# Sequence changes in a nanobody against a MoaD/ThiS family protein

The surface covered by the nanobody combined a strand edge with a neighbouring helical face, where acidic side chains lay among hydrophobic ones. It belonged to a MoaD/ThiS family protein from Chloroflexota. All structures, and the effect of every change, were predicted computationally rather than measured.

Target sequence: MTVRFTGELRSLAGQGSMLLSLEEGATLRDAIVAAGELASPAFAEQAIRPFLEGKPGVPLLLLNRRLCSGSELDRMVGEGDVVAFVLPMEGG

Starting nanobody: QVQLVETGGGSVQAGDSLTLSCAASERISSFARMGWYRQVPGKEREPVAALYRGVRDPNYADSVEGRFTISRDNAKNTMYLRMSSLKPEDTAVYYCAAAGTGDRPGSYPYWGQGTQVTVSS

Folding the sequences together gives this model.
Amino acid sequence: MTVRFTGELRSLAGQGSMLLSLEEGATLRDAIVAAGELASPAFAEQAIRPFLEGKPGVPLLLLNRRLCSGSELDRMVGEGDVVAFVLPMEGG
Amino acid sequence: QVQLVETGGGSVQAGDSLTLSCAASERISSFARMGWYRQVPGKEREPVAALYRGVRDPNYADSVEGRFTISRDNAKNTMYLRMSSLKPEDTAVYYCAAAGTGDRPGSYPYWGQGTQVTVSS
Repeated sequence: MTVRFTGELRSLAGQGSMLLSLEEGATLRDAIVAAGELASPAFAEQAIRPFLEGKPGVPLLLLNRRLCSGSELDRMVGEGDVVAFVLPMEGG
Repeated sequence: QVQLVETGGGSVQAGDSLTLSCAASERISSFARMGWYRQVPGKEREPVAALYRGVRDPNYADSVEGRFTISRDNAKNTMYLRMSSLKPEDTAVYYCAAAGTGDRPGSYPYWGQGTQVTVSS
């Protein structure tokens, strides 16, 4: 799985992207929790935690260029998937 | 109440190997993350190795990569740290830690009591 950080999120995460090797049966929740932990403490605390709590004004989550809601976090994901964190006012 | 107990610490010579165990009072497959930390007196605890649920590859501190291996055995409800090519700088108290899916990202609410590892030159 490829994880992308866009715009100002790149500075918060300390990187523009990362590669996660997923086990069979991994969920979108597993992937984004791990991505936050591996990126930086600041990203985990300021982006991932508020997103999981459903707070407004936090990054949008895209799975394969499609917007995902918190109700989809238990969907299974795999090696070919791309997750992107995007700020709501971020241009494309 | 989650309880974690480390065993396997001791005194060894530089170049030796040692395996630490962390037994959990709850199923380790239910934790979102588990890991090993170490602390030298007068310094902050530092991360050593971690496993993340759903992620195949462990994460290691640069200072131990290639020498240490973290693993788990869900049937025995135990996490391991195999330490090889030990150096005097690896001398520390080693702690296992765990967090559930509902716990704050970047934090570990559950810790063991620690086990001493001493490496003599």

Numbering runs sequentially along each chain. Initially, the binder's CDR2 loop lay along target residues Ser21 to Glu23, while CDR1 reached Glu37 and CDR3 approached Arg49. Each mutant was made from, and compared with, the incumbent, the best design so far. Changed residues are always the binder's, and their contact partners the target's.

1. R56T/N59V replaced two CDR2 residues: Arg56, salt-bridged to Glu79, and Asn59, resting against Leu38. The mutant ranked far worse. Thr56 kept the backbone hydrogen bond to Ser21 but lacked the salt bridge, and Val59 only grazed Leu38; either loss may have mattered.

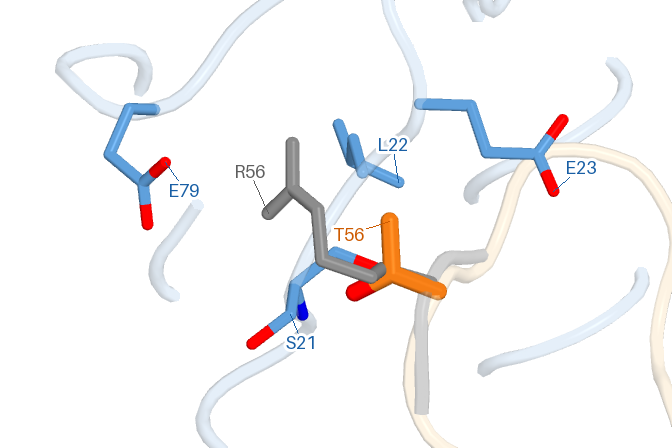
R56T near Ser21 and Glu79, with the old side chain gray, the new one orange and target residues blue. Dashes in these pictures mark polar contacts in a single prediction; some don't hold up in repeat predictions, and the text doesn't count them.

2. N59M/R104N/G106N altered Asn59, on Leu38, and two CDR3 residues: Arg104, salt-bridged to Glu45, and Gly106, backbone-bonded to Glu37. The predicted effect was negative. Met59 and Asn106 preserved their predecessors' contacts. Asn104 relieved a like-charge approach to Arg49 but gave up the salt bridge, possibly a poor exchange.

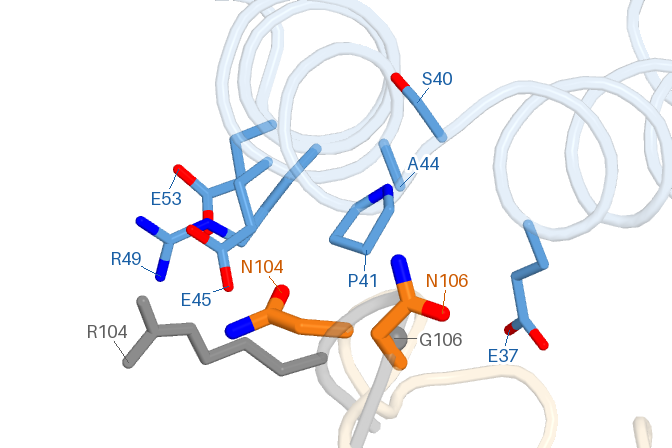
R104N/G106N near target Glu37, Glu45 and Arg49.

3. G54P/V55S/D57Y changed Gly54, backbone-paired with Glu23, the loosely engaged Val55, and Asp57, hydrogen-bonded to Ser21. It ranked far worse, and no reliable pose emerged. Proline restricts the backbone and lacks an amide hydrogen, so it may have disturbed the pairing.

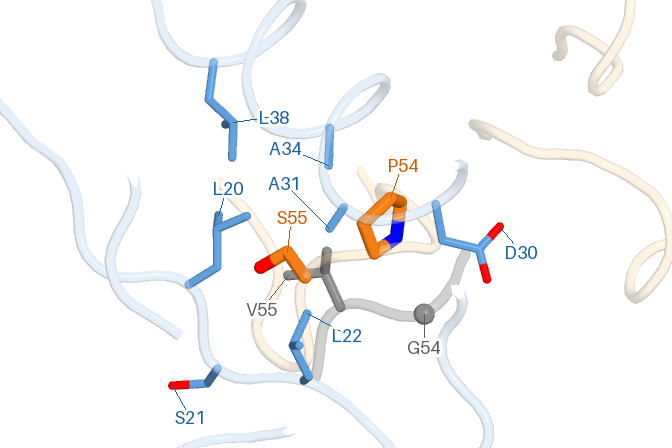
G54P/V55S laid onto the earlier pose, near target Leu22 and Ala34.

4. In G54R/D57L/P105S, the outgoing glycine bonded to Glu23, the aspartate bonded to Ser21, and CDR3 Pro105 touched Ala44 and Arg49. This mutant ranked better and became the incumbent. Arg54 retained the pairing, bonded to the Glu24 backbone and lay against Ala26 and Asp30. Leu57 met Leu38, and Ser105 bonded to Glu37 and Glu45. Arginine plausibly suited its acidic surroundings, although its contribution was not isolated.

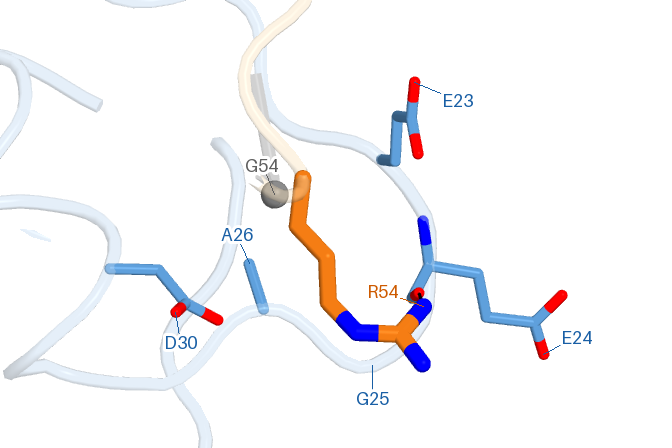
G54R beside target Glu23, Glu24, Ala26 and Asp30.

5. Y52I/L57E/G102A replaced CDR2 Tyr52, which covered Ala34, Glu37 and Leu38, along with Leu57, on Leu38, and CDR3 Gly102, backbone-bonded to Arg49. The predicted effect was strongly negative. The pose shifted; Ile52 kept the same partners, but Glu57 left Leu38 and Ala102 made no lasting contact, losses that probably contributed.

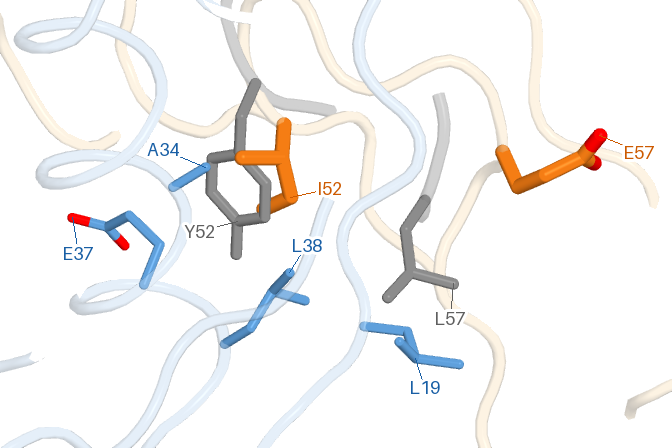
Y52I/L57E near target Ala34, Glu37 and Leu38.

6. R54G/R56K/S105F removed Arg54 from Ala26 and Asp30, Arg56 from Ser21 and Leu22, and Ser105 from Glu37 and Glu45. The mutant ranked worse. Phe105 made broad helical contact, but Gly54 and Lys56 kept only their backbone-to-backbone hydrogen bonds. Losing the arginines' other bonds may have outweighed the added packing.

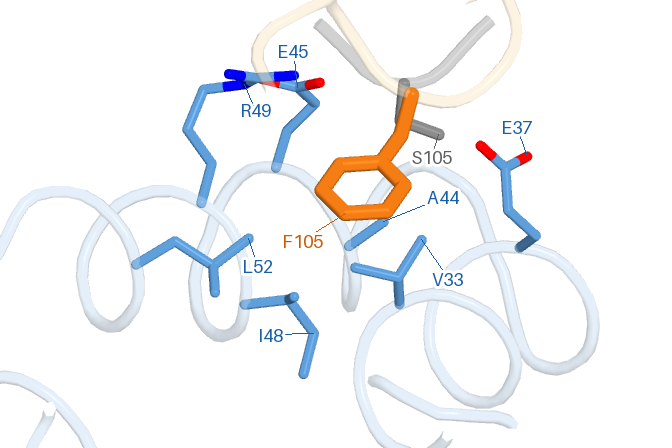
S105F among target Val33, Glu37, Ile48 and Arg49.

7. N59I/G102S/R104K altered residues touching Leu38, Arg49 and Glu45, respectively. A large negative effect was predicted. The binder could not be placed with confidence, so contacts offered no explanation.

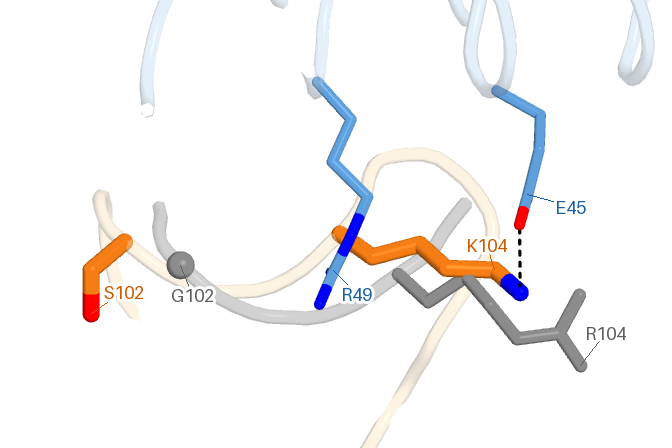
R104K/G102S near target Glu45 and Arg49.

8. R33Q/R54S/G102H exchanged CDR1 Arg33, against Glu37, Arg54, against Asp30, and Gly102, bonded to Arg49. It ranked far worse, with an uncertain pose. Removing two positive charges facing acidic residues was one possible cause.

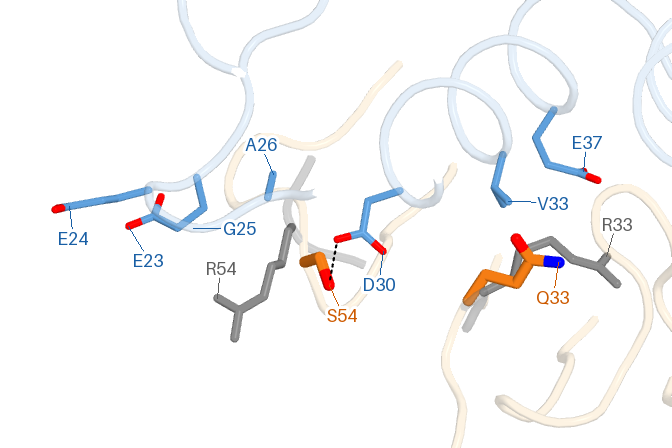
R54S/R33Q near target Glu23, Asp30 and Glu37.

9. A32S/V55I/G102Y changed CDR1 Ala32, which had no consistent partner, Val55, on Ala34, and Gly102, bonded to Arg49. The ranking was essentially unchanged, and the incumbent stayed. Ile55 additionally reached Asp30, while neither Ser32 nor Tyr102 engaged the target steadily, suggesting that the Arg49 bond was dispensable.

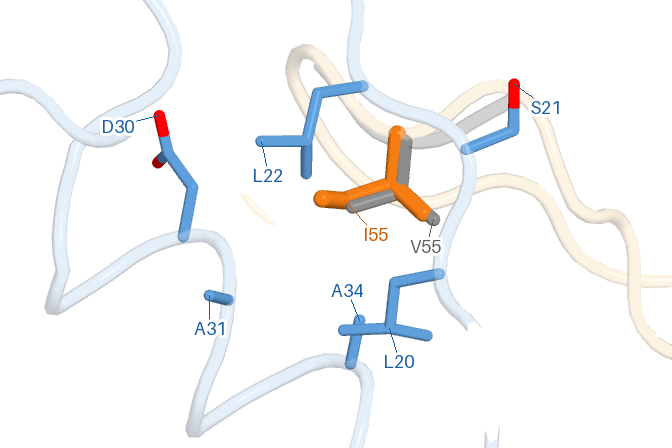
V55I beside target Asp30 and Ala34.

10. L57D/G106F replaced Leu57, on Leu38, and Gly106, now only brushing Glu37. The predicted effect was positive, and both changes were carried forward. Asp57 lay against Leu20 and bonded to the Ser21 backbone. Phe106 contacted Glu37, Ala44, Ile48, Arg49 and target Leu52, probably filling a partly hydrophobic patch that glycine left open, though either change could have helped.

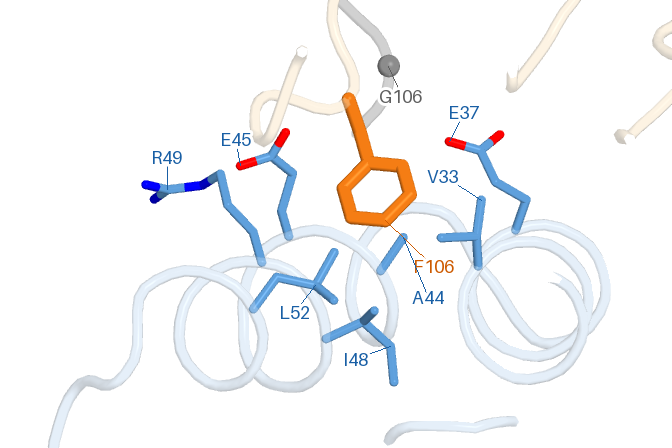
G106F near target Ala44, Ile48 and Arg49, with the old binder laid onto the new pose.

11. D57N/T101D/R104Y altered Asp57, on Leu20 and Ser21, the unengaged CDR3 Thr101, and Arg104, now against target Leu52 and Glu53. Ranking better, the mutant became the incumbent. Asn57 bonded to the backbones of Leu19 and Ser21 and touched Leu20 and Leu38; its amide, both donor and acceptor, may have suited the strand edge. Tyr104 rested on Leu52, Asp101 grazed Arg29, and binder Arg54 gained a salt bridge to Asp30. The credit could not be apportioned.

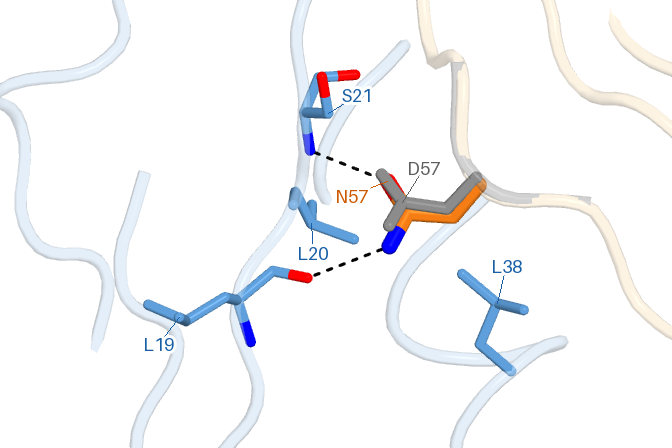
D57N beside target Leu19, Leu20, Ser21 and Leu38.

12. R33F/F106L replaced Arg33, salt-bridged to Glu37, and Phe106, spanning Glu37, Ala44, Ile48 and Arg49. The pair ranked worse. Phe33 found no stable partner and Leu106 reached only Arg49, so both the lost charge pair and the reduced packing were plausible causes.

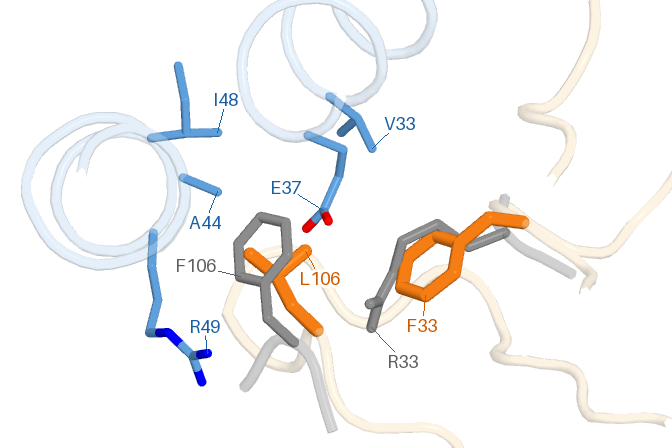
R33F/F106L near target Glu37, Ile48 and Arg49.

13. Y52R/S105I/F106L changed Tyr52, over Ala34, Glu37 and Leu38, Ser105, now scarcely touching Arg49, and Phe106 in its helical patch. The predicted effect was strongly negative. Arg52 gained a salt bridge to Glu37 but lost Leu38, while Ile105 occupied the patch and Leu106 moved toward Pro41. These new contacts apparently could not replace the aromatic packing.

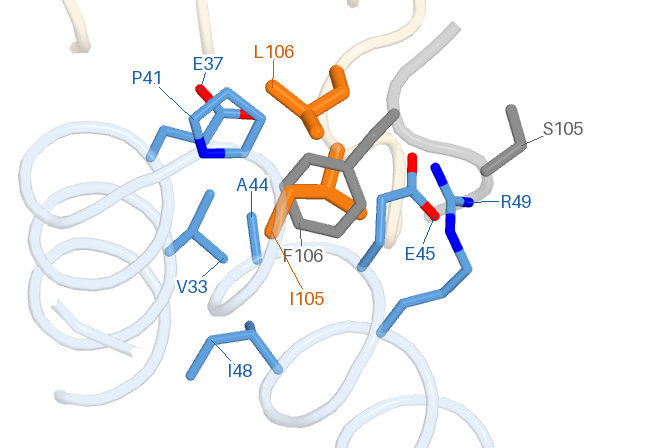
S105I/F106L among target Glu37, Pro41, Ala44 and Ile48.

14. R54T/N57Y/Y104E exchanged Arg54, paired with Asp30, Asn57, bonded to the strand, and Tyr104, on target Leu52. This mutant ranked far worse and yielded no dependable pose. A more negative binder may have suited the acidic surface poorly, or Tyr57 may have been too bulky.

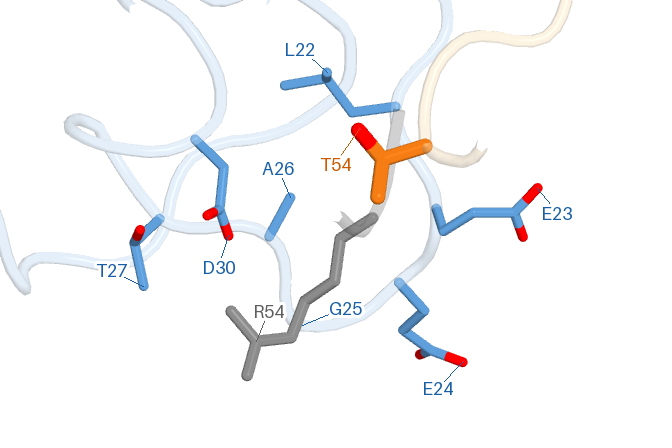
R54T near target Glu23, Ala26 and Asp30.

15. R53N/V55M replaced CDR2 Arg53, salt-bridged to Asp30, and Val55, against Ala34. The prediction was sharply negative. With the pose unresolved, loss of the charge pair and crowding by methionine remained conjectures.

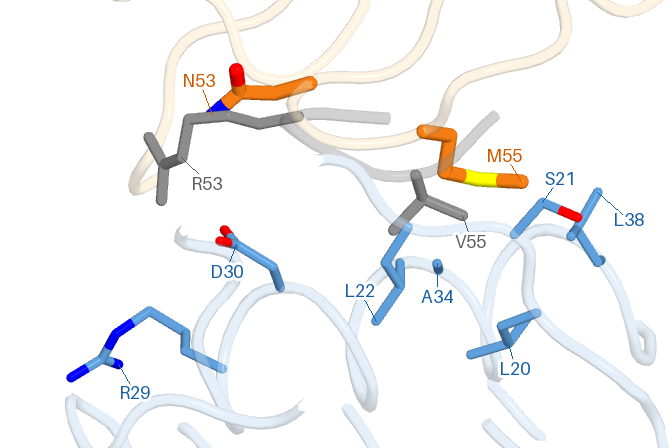
R53N/V55M near target Asp30 and Ala34.

16. Y52L/N57Y altered Tyr52, on the helical face, and Asn57, bonded to Leu19 and Ser21. It ranked far worse. The new leucine kept tyrosine's partners, but Tyr57 merely leaned on Ser21, and binder Arg54 lost its salt bridge. A bulky ring at the strand edge may have unsettled CDR2.

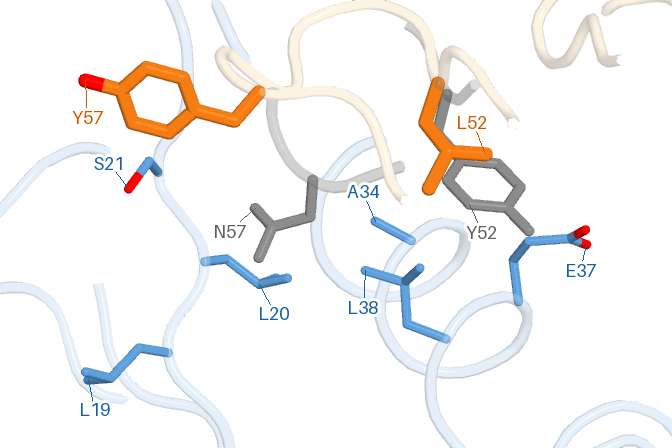
Y52L/N57Y near target Leu19, Ser21 and Leu38.

17. D101W/F106D changed Asp101, at the fringe of Arg29, and Phe106, in the patch around Ala44 and Ile48. The predicted effect was negative. Trp101 contacted Arg29, Asp30 and target Val33, whereas Asp106 hardly reached Arg49 and binder Arg54 lost its salt bridge. A small charged residue was probably a poor substitute for the ring.

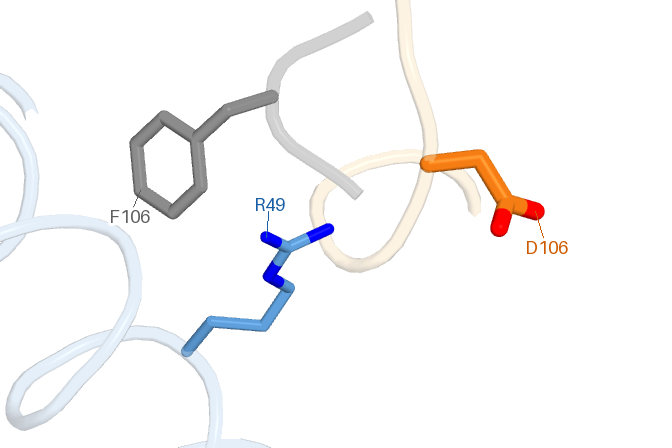
F106D near target Arg49, with the old binder laid onto the new pose.

The best design overall was mutant 11, carrying G54R/D57N/T101D/R104Y/P105S/G106F. It ranked far better than the start, with a confidently predicted interface.

Final nanobody: QVQLVETGGGSVQAGDSLTLSCAASERISSFARMGWYRQVPGKEREPVAALYRRVRNPNYADSVEGRFTISRDNAKNTMYLRMSSLKPEDTAVYYCAAAGDGDYSFSYPYWGQGTQVTVSS

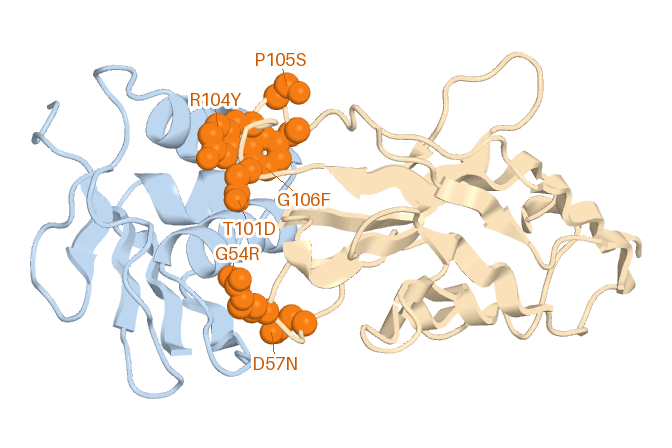
The final complex, with the target pale blue, the binder pale orange and side chains differing from the start as orange spheres.

Taken together, the predictions favored a CDR2 whose backbone paired with target Ser21 and Glu23 through positions 56 and 54. They favored arginine at both, and at binder positions 33 and 53, with Arg33 meeting Glu37 and Arg53 and Arg54 meeting Asp30; framework Arg72 added a salt bridge to Glu23. The preferred packing came from aromatic residues, Tyr52 over Ala34 and Leu38 and Phe106 over Ala44 and Ile48, supported by Val55, Asn59 and Tyr104. Position 57 was best served by a compact hydrogen-bonding residue such as asparagine.

The predictions disfavored removing the CDR1 or CDR2 arginines, replacing the rings at 52 or 106, and placing tyrosine at 57. Because every mutant combined changes, these preferences for individual positions remained inferences.